Substitutions in a minibinder against a DUF2116 family Zn-ribbon protein

The target was a DUF2116 family Zn-ribbon domain-containing protein from Bacteroidota: MDKRKCKICSKQVVGRNDKLFCSVKCKNYYHVNLRKVTNSHVKELDNILHRNRSILLEVLGKRKGQITVQRVVLEKKNFTFKYHTHLHVNSKGKTYHYVYDFAWMEFSNDEILIIRKEK

The starting design was a 66-residue minibinder: MRSRDLRAFGERALGLFEEALETGDMERFLRKLRRYAEEHGSQGLYRHFVEFYRSLFDEFMRLRRQ

Structure prediction before any mutation:
């Protein structure tokens, strides 16, 4: 019989080796907290992605499907380059970074192509 | 892809991670979440959630050893 402690209240846990909590109450408390930190992570990602999307929309404008700008244009607006919803590498080896319905690609040294993909 | 798709991704990831904590099978979590991401064109989200949940998994395993 192992002397394992409940992850929430530190009371002794008795039973199978995969039992983590002393009670349903403590199990429910743990799962509620896990959901909360997951939802906070989702919200943080959503905020970053929406801010980046807003920057791309501002730079592209409402009338164009694409534009090429210097990288510094995005840097000065505090664009966060590492955050994307997915990547696509085309047949020429160019990597498109998606931010919801927008994408950006390093077109050449210090130049970035911005595209609106939902059209 | 929209914010609702990101929230749906988060719900799927949470469910899979809860299963991983109960079974101790993090590799199954990674495999299933990768498959979901591929099916929904959200492979970028896979990386962000794996990074997030791996640190939680490591913390959970550390607490088990104590």
């Amino acid at each position: 019989m192992d002397k394992r402690k409940c992850k929430i209240c530190s009371k002794q846990v008795v039973g199978r080796n995969d039992k983590l909590f002393c009670s349903v109450k403590c199990k429910n408390y743990y799962h509620v907290n896990l959901r909360k930190v997951t939802n906070s992570h989702v919200k943080e990602l959503d905020n970053i992605l929406h801010r980046n999307r807003s920057i791309l929309l501002e730079v592209l404008g409402k009338r164009k499907g694409q534009i090429t700008v210097q990288r510094v244009v995005l840097e000065k607006k505090n664009f966060t380059f590492k955050y994307h919803t997915h990547l696509h590498v085309n047949s020429k080896g160019k990597t498109y970074h998606y931010v919801y319905d927008f994408a950006w690609m390093e077109f050449s040294n210090d130049e970035i192509l911005i595209i609106r993909k939902e059209k | 892809m929209r914010s609702r798709d990101l929230r749906a991704f988060g719900e799927r990831a949470l469910g899979l991670f809860e299963e991983a904590l109960e079974t101790g099978d993090m590799e199954r979590f990674l495999r299933k979440l990768r498959r979901y991401a591929e099916e929904h064109g959200s492979q970028g989200l896979y990386r962000h959630f794996v990074e997030f949940y791996r640190s939680l998994f490591d913390e959970f395993m550390r607490l088990r050893r104590q």

The site ran along the target's helical surface from Lys27 to His50, flanked by loop residues Lys7 and Leu20 at one end and by Tyr83 to His86 and Tyr100 at the other. The binder covered it mainly with helices 1 and 3. All structures and effects described here are computed predictions, plausible but untested by experiment. Each variant was made from the current lead, initially the starting design, and compared with it.

Tyr53Ala removed a helix 3 ring that packed against and hydrogen-bonded to target Thr38. The predicted effect was negative. Alanine made no lasting contact, and helix 1 lost its contacts with target Tyr30 and His31, suggesting that the ring helped seat the binder.

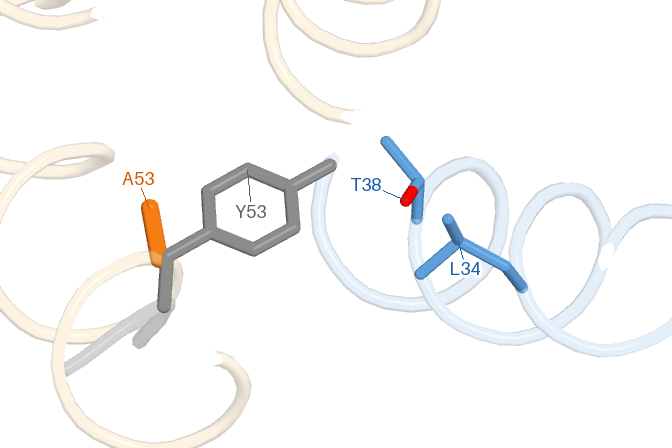
Tyr53Ala near target Leu34 and Thr38, with the old side chain gray, the new one orange and target residues blue. In every panel, a dashed line is a polar contact in that particular model; the discussion ignores those that don't recur across predictions.

Phe60Leu changed a helix 3 residue lying against target Lys7, Leu20 and Tyr30. Predicted binding was about the same. Leucine only grazed target Tyr30, and the contacts did not explain why this cost so little.

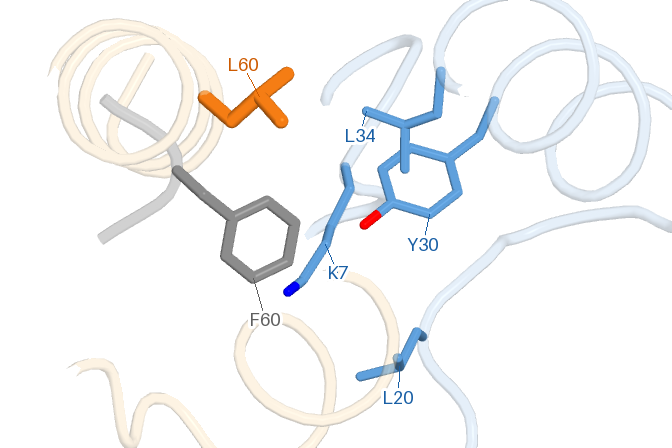
Phe60Leu with target Lys7, Leu20, Tyr30 and Leu34.

In helix 1, Phe17Leu replaced a ring resting on target Leu34. The predicted effect was neutral. Leucine kept that contact, so a smaller hydrophobic group apparently sufficed. Elsewhere, binder Glu22 gained a salt bridge to target Lys27, and binder Phe52 left target Thr38.

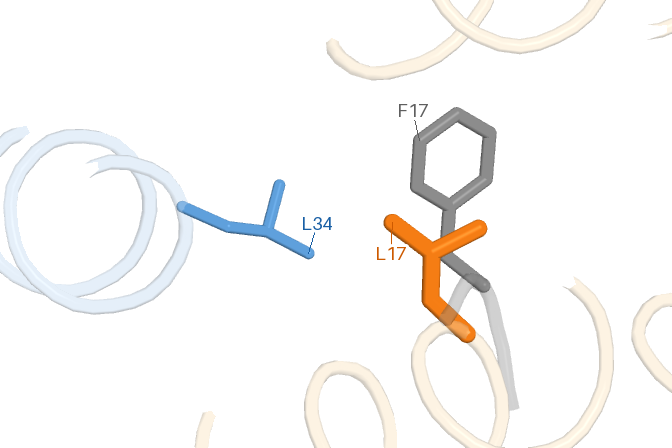
Phe17Leu beside target Leu34.

Met1Thr altered the binder's N-terminal residue, which lay against target Thr85 and Tyr100. It was expected neither to help nor to hurt. Threonine merely brushed target Tyr100, implying that the methionine's packing contributed little.

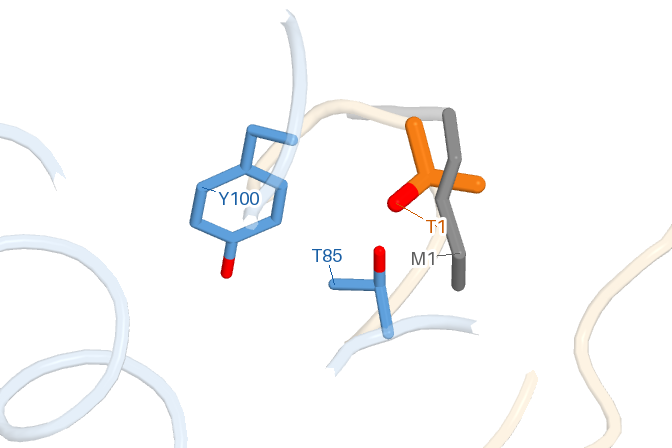
Met1Thr with target Thr85 and Tyr100.

Glu18Gln took the charge off a helix 1 residue that packed against and hydrogen-bonded to target His31. The prediction hardly moved. Glutamine kept the packing without the hydrogen bond, which therefore seemed dispensable.

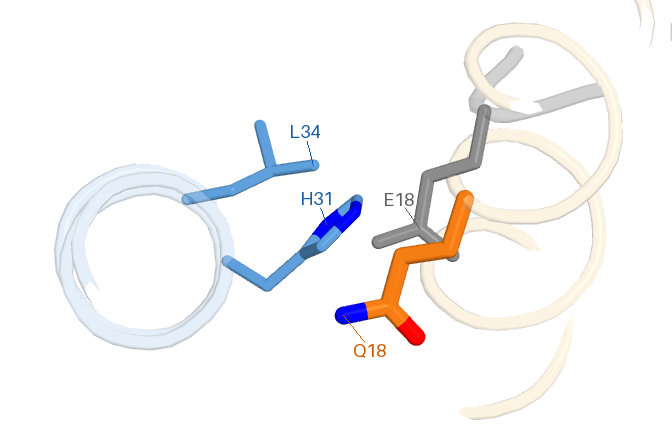
Glu18Gln near target His31 and Leu34.

Arg2Glu reversed a charge in the binder's N-terminal loop, where arginine had only glancing contact with target Tyr100. Predicted binding was essentially unchanged. Glutamate was just as peripheral, probably too loosely engaged for its charge to matter.

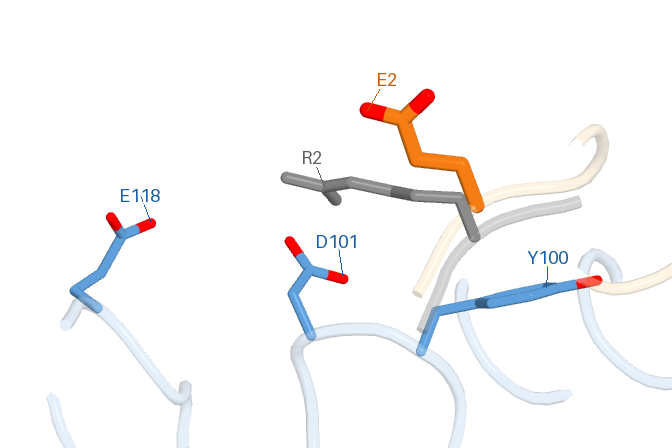
Arg2Glu with target Tyr100, Asp101 and Glu118.

Leu6Tyr put an aromatic ring in helix 1, where leucine nestled against target Val42, Leu45 and Asp46. This variant was predicted to bind far worse. It could not be placed reliably on the target, so its contacts were unknown, but tyrosine may have been too bulky and polar for the spot.

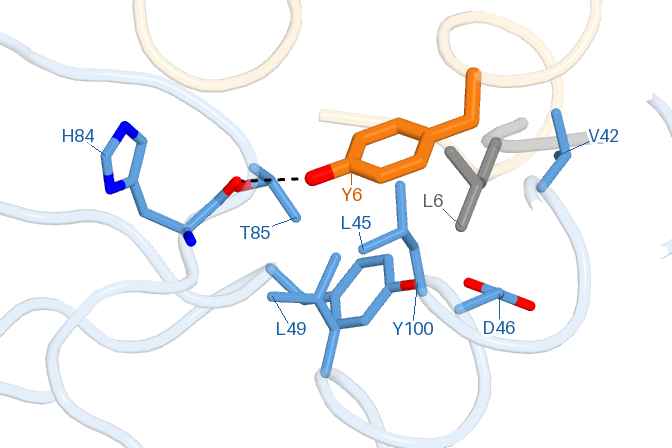
Leu6Tyr with target residues including Val42, Leu45 and Asp46.

His48Trp enlarged a helix 3 residue that leaned on target Leu45 and Tyr83 and made a backbone hydrogen bond to target His41. No real change was predicted. Tryptophan preserved these contacts and reached target Lys82, suggesting room for a larger ring but little reward.

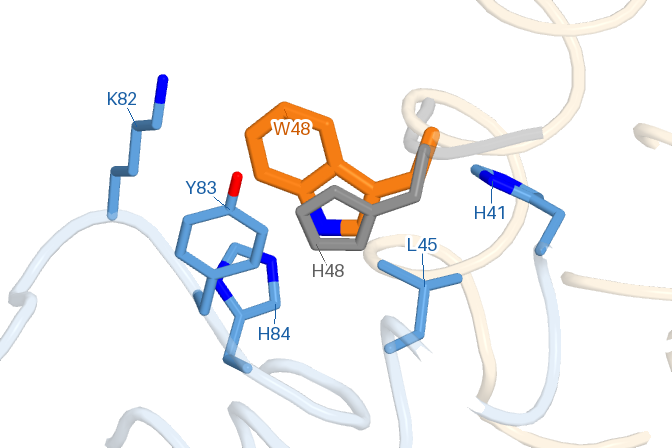
His48Trp among target His41, Leu45, Lys82 and Tyr83.

Phe52Tyr added a hydroxyl to a helix 3 ring set against target Val37, Thr38 and His41. The substitution was expected to hurt. Tyrosine hydrogen-bonded to the backbone of target Asn33 but left Thr38, and helix 1 lost contacts with target His31 and Thr38. Accommodating the hydroxyl probably shifted the binder.

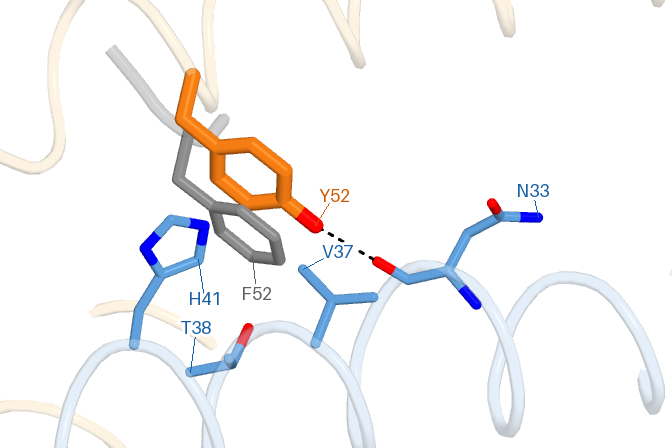
Phe52Tyr near target Asn33, Val37, Thr38 and His41, with the old binder laid onto the new pose.

Glu18Ile placed a branched hydrophobic residue where glutamate packed against and hydrogen-bonded to target His31. The variant was predicted to bind more tightly and became the current lead. Isoleucine retained only the packing. Since glutamine had also removed the charge, without benefit, the gain likely came from laying a nonpolar surface against the histidine ring.

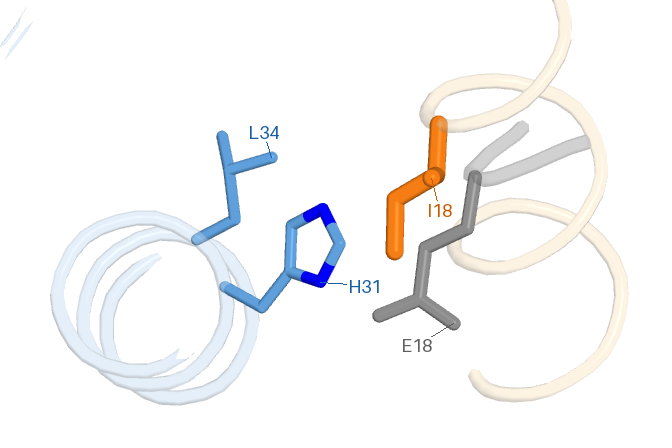
Glu18Ile near target His31 and Leu34.

On the lead carrying Ile18, His48Tyr exchanged the ring next to target Leu45 and Tyr83. The predicted effect was neutral. Tyrosine kept this packing and hydrogen-bonded to the backbone of target Lys82 and His84, while the bond to target His41 disappeared. These changes may have offset each other.

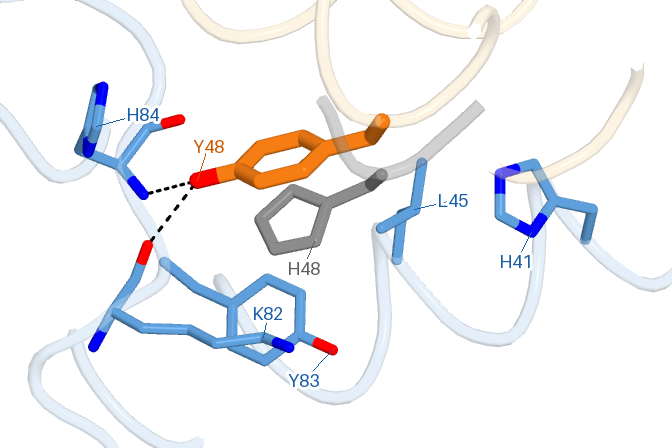
His48Tyr among target His41, Leu45, Lys82, Tyr83 and His84.

Tyr53Phe removed the hydroxyl from the ring that touched and hydrogen-bonded to target Thr38. The variant was predicted to bind about as well as the current lead. Phenylalanine kept the packing alone. Taken with the alanine result, this suggested that the ring's bulk mattered more than the hydrogen bond.

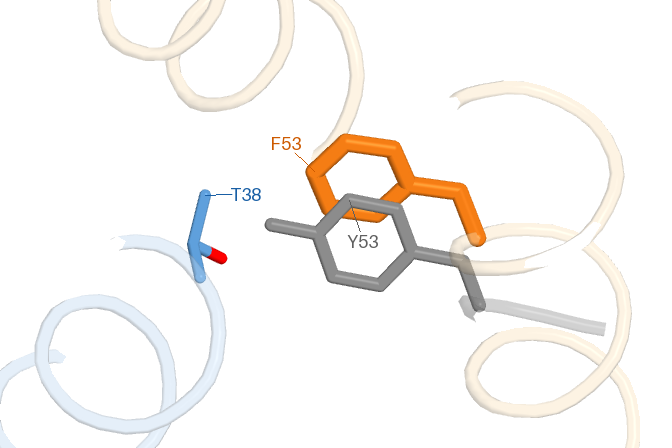
Tyr53Phe beside target Thr38.

Leu6His introduced a polar ring where leucine met target Val42, Leu45 and Asp46. It was predicted to bind more weakly. Histidine hydrogen-bonded to target Asp46 and Tyr100 and reached Leu49, but abandoned Val42 and Leu45. Binder Met1 lost its packing, and binder Ser3 its bond to target Asp46. Like tyrosine, histidine seemed a poor match for this aliphatic patch.

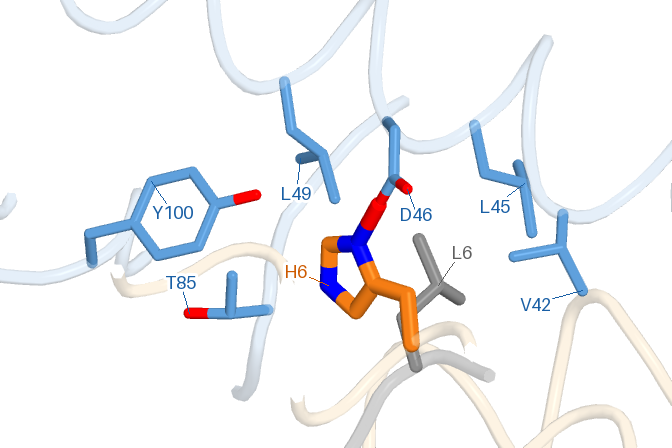
Leu6His with target Val42, Leu45, Asp46, Leu49 and Tyr100.

Phe52Tyr, now in the Ile18 background, again modified the ring against target Val37, Thr38 and His41. The predicted effect was strongly negative. Tyrosine lost target Thr38 and gained no hydrogen bond to the target, while binder His48 lost its backbone bond to target His41. Phe17Leu had shed the same Thr38 contact harmlessly, so the likelier problem was a hydroxyl forced into a snug, largely nonpolar space.

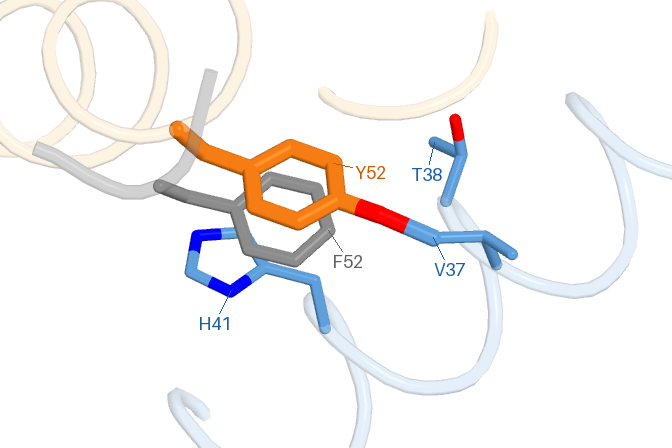
Phe52Tyr with target Val37, Thr38 and His41.

Phe60Tyr added a hydroxyl to the ring lying on target Lys7, Leu20 and Tyr30. This variant was predicted to bind better and took over as the current lead, retaining Ile18. Tyrosine traded target Lys7 for Phe21, while binder Leu63 gained target Leu20 and binder Arg64 gained target Asp18. The end of helix 3 appeared to settle more fully against the target loop, although the hydroxyl showed no hydrogen bond to the target.

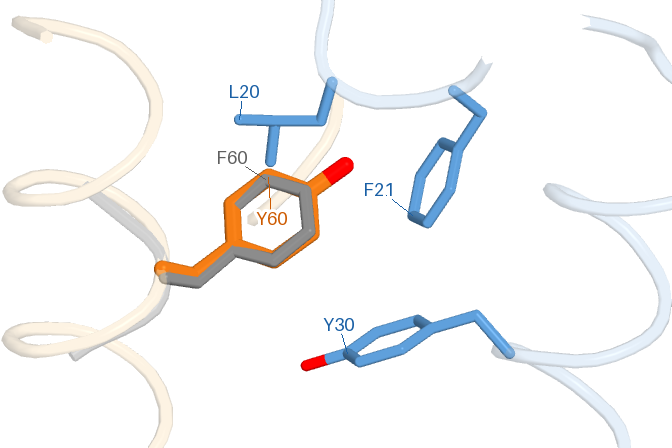
Phe60Tyr near target Leu20, Phe21 and Tyr30, with the old binder laid onto the new pose.

Leu56Lys put a charge at a helix 3 position that only skimmed target Leu34. Predicted binding stayed level. Lysine lightly touched target Leu34 and Val37, and its charged tip could presumably remain in solvent.

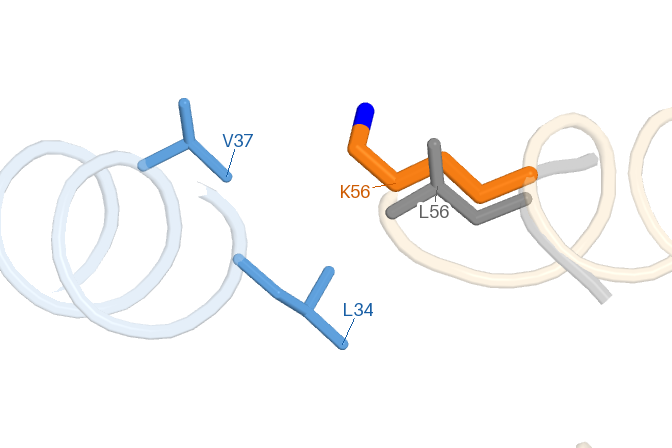
Leu56Lys beside target Leu34 and Val37.

Ser42Lys lengthened a residue at the start of helix 3 that was in marginal contact with target Thr85. It was expected to make little difference. Lysine stayed on the fringe of target Thr85 and His86, apparently without a firm partner.

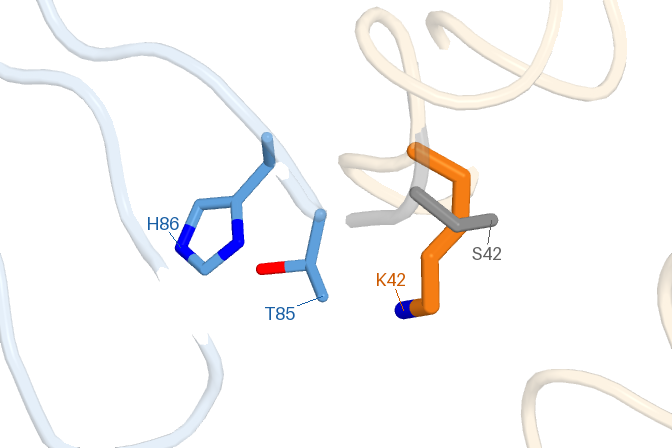
Ser42Lys near target Thr85 and His86.

Gly41Asn added a side chain in the loop before helix 3, where the current lead's glycine scarcely met target Thr85 and His86. The predicted effect was positive, and the substitution was kept. Asparagine packed against target His86, and binder His48 gained a hydrogen bond to the backbone of target Lys82. A closer fit along this target segment was the likely reason.

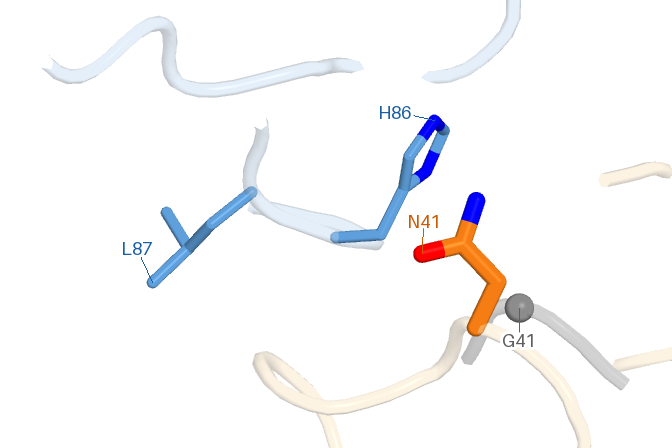
Gly41Asn beside target His86 and Leu87.

The best design overall carried Glu18Ile/Gly41Asn/Phe60Tyr. It had a confidently modelled interface and was predicted to bind far better than the starting design.

Its sequence was: MRSRDLRAFGERALGLFIEALETGDMERFLRKLRRYAEEHNSQGLYRHFVEFYRSLFDEYMRLRRQ

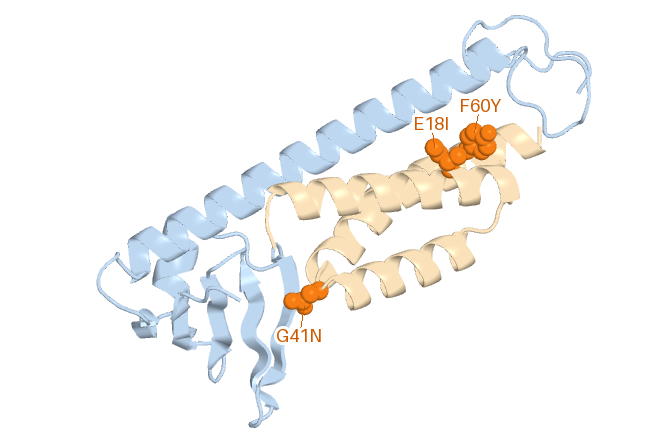
The final complex, with the target pale blue, the binder pale orange and the side chains of Glu18Ile/Gly41Asn/Phe60Tyr as orange spheres.

The predictions favored a binder with a hydrophobic face along the target's helical surface. Binder Leu6 and Phe49 covered target Val42 and Leu45, binder Phe52 lay on target Val37, Thr38 and His41, and binder Leu14 and Phe17 met target Leu34. Either tyrosine or phenylalanine served at binder position 53, and histidine, tryptophan or tyrosine at 48. Polar links bordered this face, from binder Ser3 to target Asp46 and His50 and from binder Glu11, Glu22 and Arg64 to target Arg35, Lys27 and Asp18 respectively, though these binder residues were never varied.

Around that core, the predictions favored nonpolar isoleucine at binder position 18 against target His31, asparagine at 41 against target His86, and tyrosine at 60 against target Leu20, Phe21 and Tyr30. They were indifferent to the substitutions tried at binder positions 1, 2, 17, 42 and 56. They argued against polar rings at binder position 6, a hydroxyl on the ring at 52, and cutting 53 back to alanine. At positions 6 and 52, new hydrogen bonds did not make up for disturbed nonpolar packing.